Edits to a minibinder against a DUF6907 domain-containing protein

The starting design is an 88-residue minibinder with four strands and two helices, set against a DUF6907 domain-containing protein from Streptosporangium canum. Every complex described here is a model, and every binding outcome is a prediction drawn from those models.

Target sequence: MDKLTNATPTTAPATLDLGILKESLTMAQRNGRACVQCGSSDYPLKPAGMLLDIAVVECDSHSWERREAADLPTWLTKPCPAWCTEGHKGSDHPDDRHHASVIYSTDLLTMDFENFGSPSKPQHRPVSLMTDLIQRHLEGEPRICLNDSTDKGTSYYMSLGEAEEIAAHLLQLIAAGRGLAAHQGEGAA

Starting binder sequence: GGIKILMVRTLTLLDGKLRLTYVYLRDENGDLRHVVIVEYGDEIKVYDISNFDPKTAFMIAKEYGLSEEEYRELREIRKEFREMAWLQ

This is the structural model for those sequences.
Amino acid sequence: MDKLTNATPTTAPATLDLGILKESLTMAQRNGRACVQCGSSDYPLKPAGMLLDIAVVECDSHSWERREAADLPTWLTKPCPAWCTEGHKGSDHPDDRHHASVIYSTDLLTMDFENFGSPSKPQHRPVSLMTDLIQRHLEGEPRICLNDSTDKGTSYYMSLGEAEEIAAHLLQLIAAGRGLAAHQGEGAA
Amino acid sequence: GGIKILMVRTLTLLDGKLRLTYVYLRDENGDLRHVVIVEYGDEIKVYDISNFDPKTAFMIAKEYGLSEEEYRELREIRKEFREMAWLQ
């Protein structure tokens, strides 16, 4: 586990058929009389959640309880940076052992909207570009992640220096587009 | 079909108007998947979160105008599902 999480679709509808999901349950599971995972009725059962209109239950063997504050993050050997908004627990999966900032999002209102719904119930909304800081707990410095809200979006991970260069280029292009570039004759790439 | 459900957790937000159900499952091909079923009014959407991309929680929070505390709950449940998958 030596890489940051790579880009994946973030808003694309899954292809999973919800009807088949419900049909995978036995009658006892659908009626709340058997564990949703193992099908046992031999042990006490607790609510697990709602699978659409079906209230499902789980036994103690497959019950998962949220850990309380005593689960200290022993893997965290450096102070948590001030920009990190993530909680940290000793039980965190290795790929979640990282710091992450708030996400900054910009809606791109001048390009075509994307359908974030289905063909039969479309929901056209602007594409967003998103940026945040991310740093795995053993890395010496954070990187800036840039990605978009589409189902095919790619995450770009940049060093702080790479991000600084892109920011400078963006400022130069903004000035040029506004007719100001003639006053900035040096230092440009 | 051979789908097997391994875990289900439901989170209700916005005073009952938004329901999110996290499902860990083995699909008919034997592949382990994590999905979130998002219910809002009569609208139902399903997102595949098997790669545990934190962007999904952010996009849901932005779309429905969730509070900071509600958004924190989404981030925590995602991490808990990845932990559960790791222990399987």

The binder's strands meet a hydrophobic stretch of the target, including Leu16, Leu18 and Leu21, and hydrogen-bond to the backbone of target Met50 and Leu52. Its first helix lies across target Ile103, Ser105 and Met130. Its highly charged second helix runs past target Trp64, Arg66, Glu86, Lys89, Asp95 and Asp96.

1. Leu25Arg + Arg78Glu + Lys79Arg. The predicted verdict is an equivalent binder. Arg25, on the second strand, rests against target Leu16 and Leu21, which the leucine only grazed. On the second helix, Glu78 gives up the salt bridge to target Asp96, while Arg79 keeps the one to target Glu86. The Asp96 bridge may be dispensable, or offset by the other edits. The starting design stays.

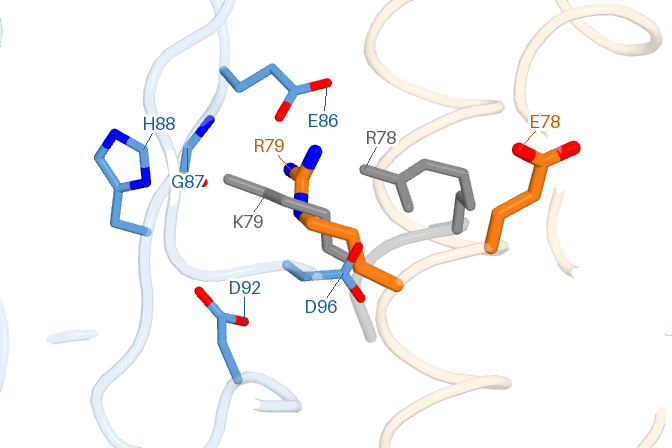
Lys79Arg and Arg78Glu near target Glu86 and Asp96, with old side chains gray, new ones orange and target residues blue. Throughout, dashed lines are the polar contacts of just the one model drawn; some don't hold up in repeat predictions, and the text doesn't count them.

2. Arg33Ile + Lys55Arg + Arg78Phe. It would seem that these edits leave predicted affinity where it was. In the loop before the first helix, Arg55 keeps the lysine's contacts with target Met130 and the Asp148 backbone, and also reaches target Thr10, Thr11 and Asn147. Ile33 and Phe78 find no stable partner, so the bridge to target Asp96 again goes without a net cost. Nothing is carried forward.

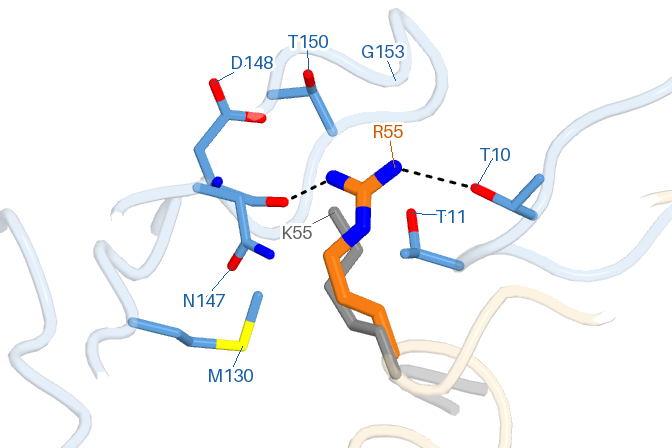
Lys55Arg with target Thr10, Thr11, Met130, Asn147 and Asp148.

3. Asp42Asn + Lys55Pro + Lys62Leu. This mutant is predicted to bind far more weakly than the best design so far. Pro55 loses target Met130 and Asp148. On the first helix, Lys62 formed a salt bridge with target Asp107 and hydrogen bonds to Ser105 and Ser128; leucine can do neither, and touches target Arg125 and Ser149 instead. Loop residue 42 had little contact to lose, so I suspect the other two edits.

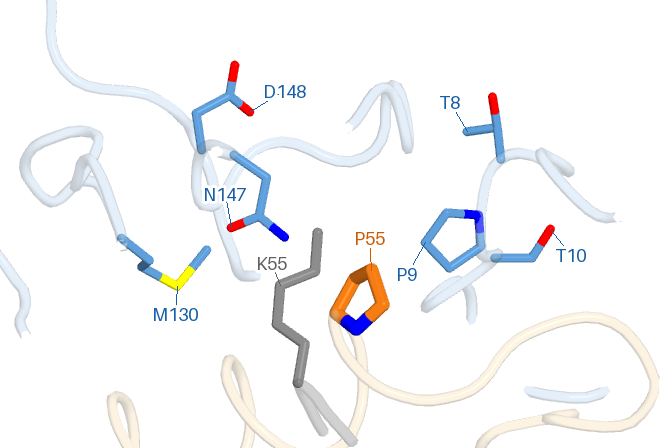
Lys55Pro with target Met130, Asn147 and Asp148.

4. Tyr47Gln + Lys55Leu. The modelled verdict is an equivalent binder, and the starting design remains. Neither side chain at strand position 47 holds the target steadily. Leu55 loses the hydrogen bond to target Asp148 but lies against Met130 and Asn147. In this background, a side chain with enough nonpolar reach appears to serve without a charge.

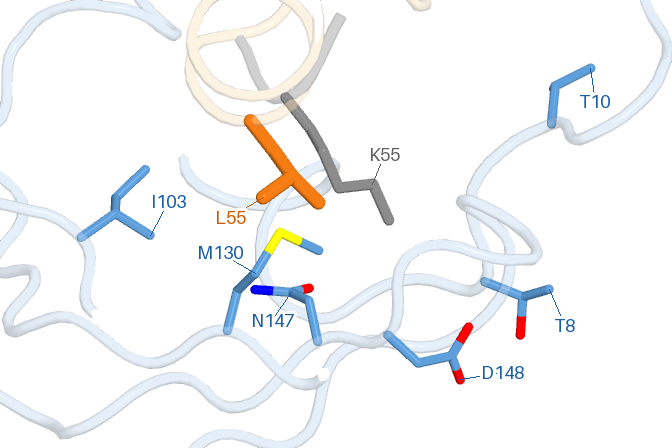
Lys55Leu with target Ile103, Met130, Asn147 and Asp148.

5. Phe52Arg + Met84Gln. These edits raise predicted affinity, and both are carried forward in the best design so far. Neither old residue had a lasting contact. Arg52, in a loop, now pairs with target Asp95, despite the like charge of target Arg136 nearby, and Gln84 on the second helix meets target Trp64. Binder Lys55 also trades its bond to target Asp148 for a salt bridge to Asp132 and a hydrogen bond to Asn147. The credit cannot be divided between the edits.

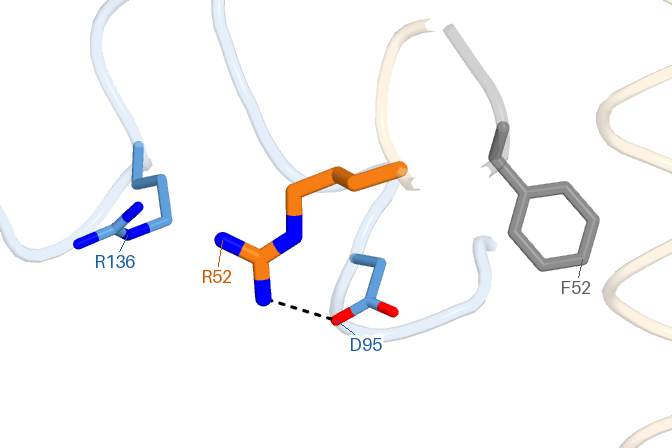
Phe52Arg with target Asp95 and Arg136, the old binder laid onto the new pose.

6. Leu6Tyr + Val35Phe + Glu80Asp. In predicted binding, this mutant is about level with the best design so far. The larger strand residues make fuller contact, Tyr6 with target Gln37 and Phe35 with target Leu16. On the second helix, Asp80 is shorter than glutamate but still bridges to target Arg66 and Lys89. The charge pairing survives, and the added bulk brings no evident gain.

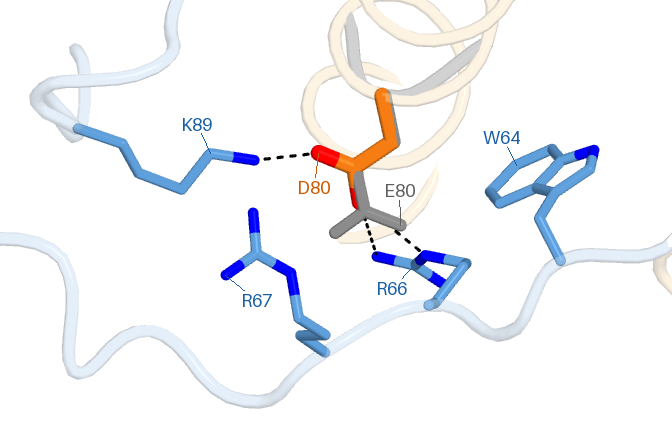
Glu80Asp with target Trp64, Arg66 and Lys89.

7. Arg9Ile + Phe58Thr + Glu76Thr. The computed verdict is an impaired binder. On the first strand, Ile9 still touches target Trp64 but loses the hydrogen bond to its backbone and the salt bridge to target Glu58. On the first helix, Phe58 spanned target Ile103, Ser105 and Met130, whereas the small threonine misses Ser105. Binder Glu76 was only marginally engaged, so either of the first two edits is a likelier cause.

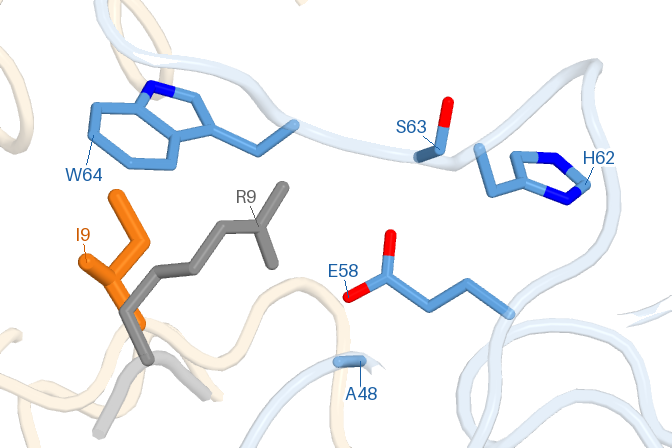
Arg9Ile with target Glu58 and Trp64.

8. Arg9Lys + Glu43Ile + Glu63Met. Predicted affinity seems to stay where it was. Lys9 loses the same polar contacts that Ile9 did, which shifts suspicion in the previous mutant toward Phe58Thr. On the fourth strand, Ile43 replaces a hydrogen bond to target Gln123 with packing against Gly117 and Gln123. On the first helix, Met63 gives up the salt bridge to target Arg125 but stays beside it and reaches Phe116. Nonpolar contact may be compensating here.

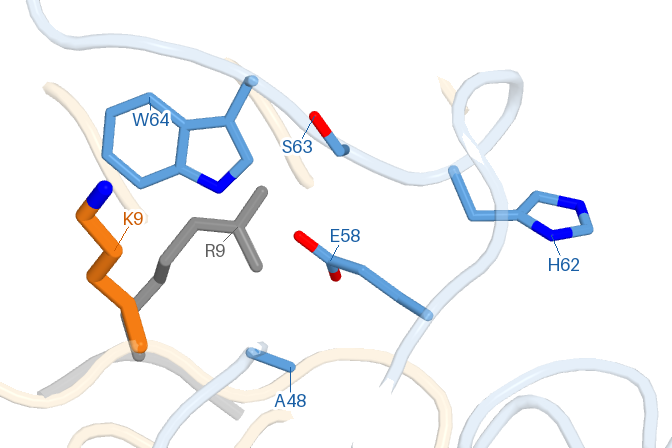
Arg9Lys with target Glu58 and Trp64.

9. Arg9Lys + Lys55Ser. This mutant is expected to bind more weakly than the best design so far. Serine retains only target Met130, losing Ile103, the Asp132 salt bridge and the Asn147 hydrogen bond. Since Arg9Lys was tolerated in mutant 8, albeit in different company, the short side chain at 55 is the probable cause. That fits the earlier tolerance of the longer arginine and leucine.

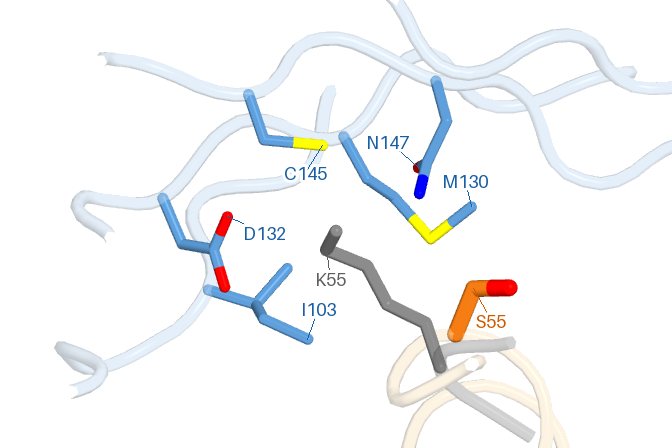
Lys55Ser with target Ile103, Met130, Asp132 and Asn147.

10. Val35Ile + Glu39Asp + Val46Leu. The predicted verdict on these conservative strand edits is an equivalent binder. Ile35 reaches target Leu21, where valine only brushed Leu16. Asp39 lets go of target Leu52, and Leu46 sits more loosely on target Leu18 than valine did. Small gains and losses seem to cancel along this hydrophobic stretch.

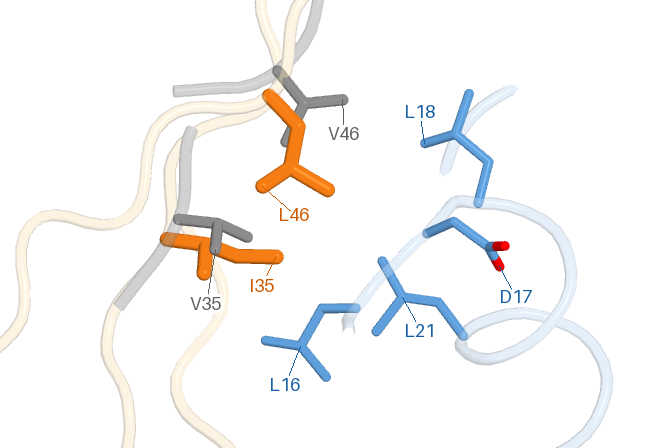
Val46Leu and Val35Ile with target Leu16, Asp17, Leu18 and Leu21.

11. Ile5Tyr + Phe58Tyr + Trp86Leu. It would seem that these edits lower predicted affinity. On the first strand, Tyr5 keeps target Leu21 and Leu25, adds Val36 and Leu51, and hydrogen-bonds to the Leu21 backbone. Tyr58 keeps the phenylalanine's partners. Leu86, late in the second helix, holds target His93 but loses Pro94. That lost ring contact could matter, as could hydroxyls in nonpolar surroundings, but the contacts do not settle it.

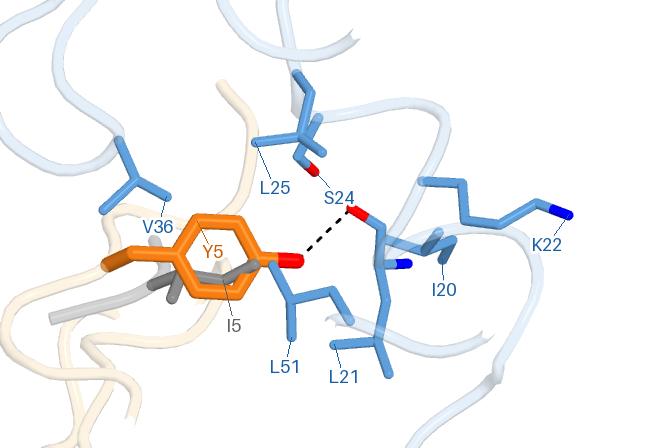
Ile5Tyr with target Leu21, Leu25, Val36 and Leu51.

12. Ile37Lys + Phe58Asn + Lys62Leu. This mutant is modelled as a far weaker binder than the best design so far. Lys37, on the third strand, brings a charge against target Leu18. Asn58 loses target Ser105, and Leu62 touches that serine but forfeits both the hydrogen bond to it and the salt bridge to target Asp107. Lys62Leu has now accompanied a large drop twice, which implicates the lysine without isolating it.

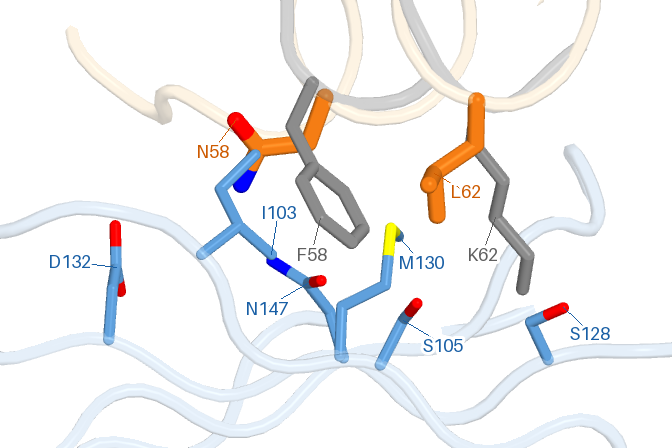
Phe58Asn and Lys62Leu with target Ile103, Ser105 and Met130, the old binder laid onto the new pose.

13. Met59Lys + Glu83Gln + Gln84Leu. The computed verdict is an impaired binder. On the first helix, Lys59 keeps target Met130 and Ser149 and gains a hydrogen bond to the Thr150 backbone. Gln83 keeps target Ser91 but loses the salt bridge to Arg67, while Leu84 still meets target Trp64. The cost may lie in that missing bridge, or in placing a charge where methionine made nonpolar contact.

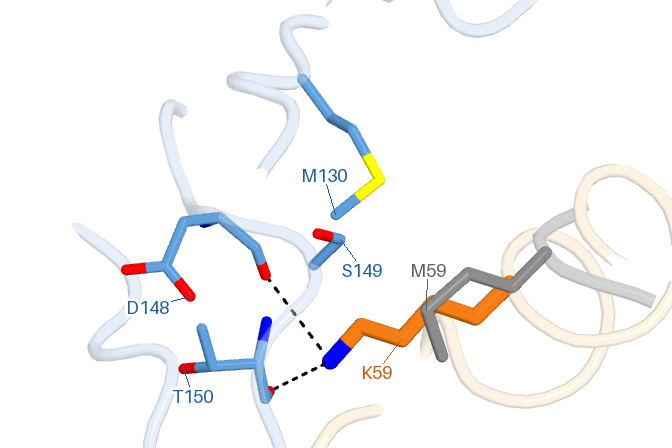
Met59Lys with target Met130, Ser149 and Thr150.

14. Glu28Tyr + Met59Gln + Arg82Tyr. These edits leave predicted affinity much lower. Loop position 28 is unengaged either way. Gln59 keeps the methionine's partners and hydrogen-bonds to the target Ser149 backbone. On the second helix, Arg82 bridged to target Asp95 and Asp96, but tyrosine only skims His93 and Asp96. Losing the positive charge beside this acidic pair is the plainest explanation, though a polar residue at 59 may contribute.

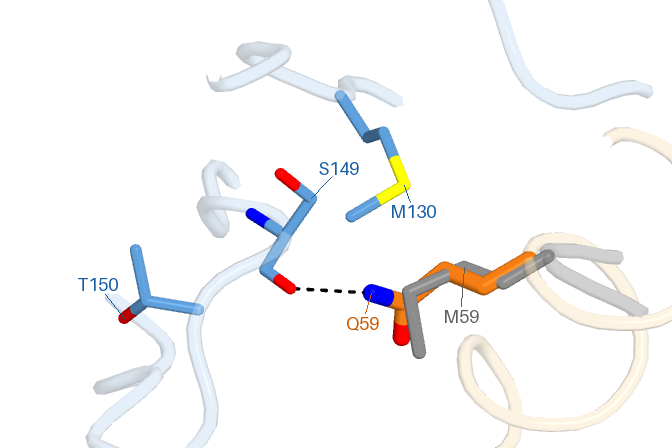
Met59Gln with target Met130, Ser149 and Thr150.

15. Lys4Ala + Glu73Gln. This mutant is predicted to bind much like the best design so far. Ala4, on the first strand, drops a hydrogen bond to the target Gln37 backbone, and Gln73, on the second helix, drops a salt bridge to target Arg66. Both look dispensable, perhaps because exposed polar groups are about as well satisfied by water.

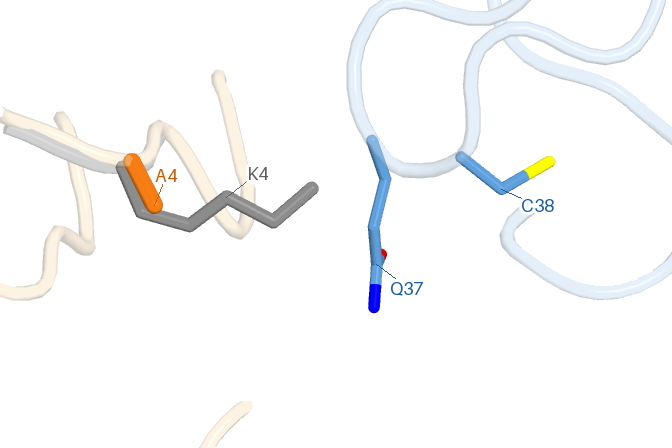
Lys4Ala with target Gln37 and Cys38.

16. Ile44Val + Lys45Pro + Asp48Glu. The modelled verdict on these fourth-strand edits is an impaired binder. Position 44 shifts from target Leu52 to Leu18, and Glu48 only brushes target Pro13 and Ala14. Pro45 loses the hydrogen bond to target Gln123 and makes little contact in return. Proline lacks a backbone NH and suits strands poorly, so it may also distort the binder.

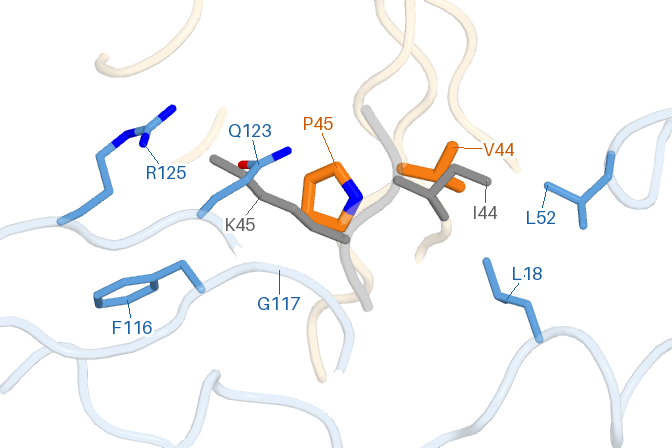
Lys45Pro and Ile44Val with target Leu18, Leu52, Phe116 and Gln123.

17. Asn29Glu + Lys45Val + Arg82Lys. These edits raise predicted affinity, and all three enter the best design so far. Loop position 29 remains unengaged. Val45 also loses the hydrogen bond to target Gln123, but nestles against Phe116 and Gln123, and valine suits a strand. Nearby, binder Glu43 now bridges to target Arg125, and binder Tyr47 meets target Phe116. Lys82 keeps target His93 and the Asp95 bridge while releasing Asp96. Better seating of the fourth strand is a plausible cause, though no edit is isolated.

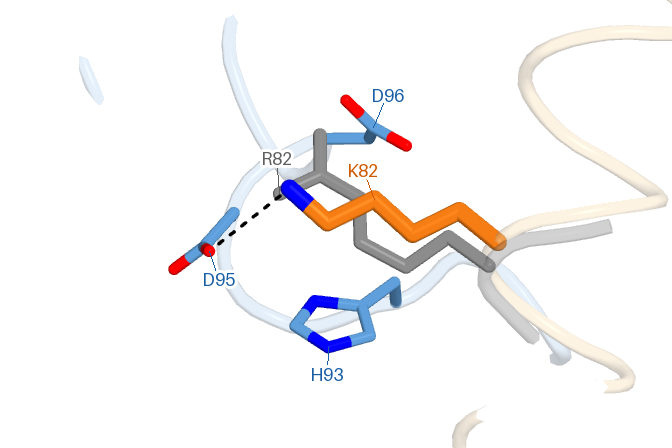
Arg82Lys with target His93, Asp95 and Asp96.

The best design overall is mutant 17, carrying Asn29Glu + Lys45Val + Phe52Arg + Arg82Lys + Met84Gln. It is predicted to bind far better than the start, with a confidently modelled interface. Its Arg52 now lies against target Thr150, Gly153 and Thr154, so the earlier pairing with target Asp95 is not a fixed feature.

Final binder sequence: GGIKILMVRTLTLLDGKLRLTYVYLRDEEGDLRHVVIVEYGDEIVVYDISNRDPKTAFMIAKEYGLSEEEYRELREIRKEFKEQAWLQ

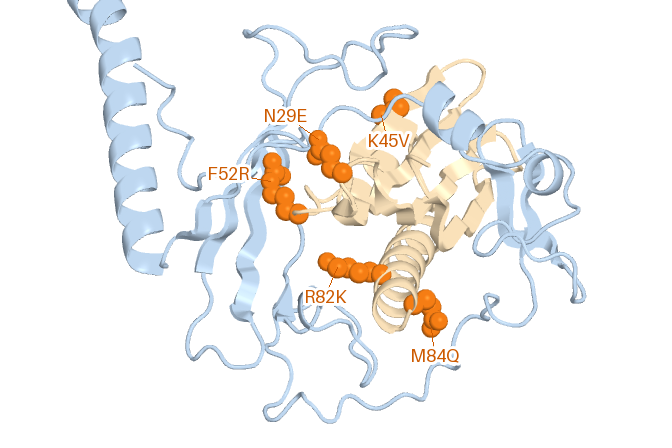
The whole final complex, target pale blue and binder pale orange, with side chains that differ from the start as orange spheres.

For this target, the predictions favor a well-covered surface around its Ile103, Ser105 and Met130. On the binder, that means a long side chain at 55, phenylalanine at 58 and methionine at 59, with Lys62 reaching target Asp107. The strands do best keeping hydrophobic residues at 5, 37 and 46 against the target's leucines, and valine at 45 against its Phe116.

Along the second helix, the predictions favor complementary charges: positive at 82 for target Asp95, and negative at 80 and 83 for target Arg66, Lys89 and Arg67. Binder Trp86 is worth keeping, as is the pairing of Arg52 with Gln84, while binder positions 4, 73 and 78 look forgiving. Most of these preferences are inferred from combined edits. The things to avoid are proline at 45 or 55, serine at 55, small polar residues at 58, and loss of the positive charge at 62 or 82.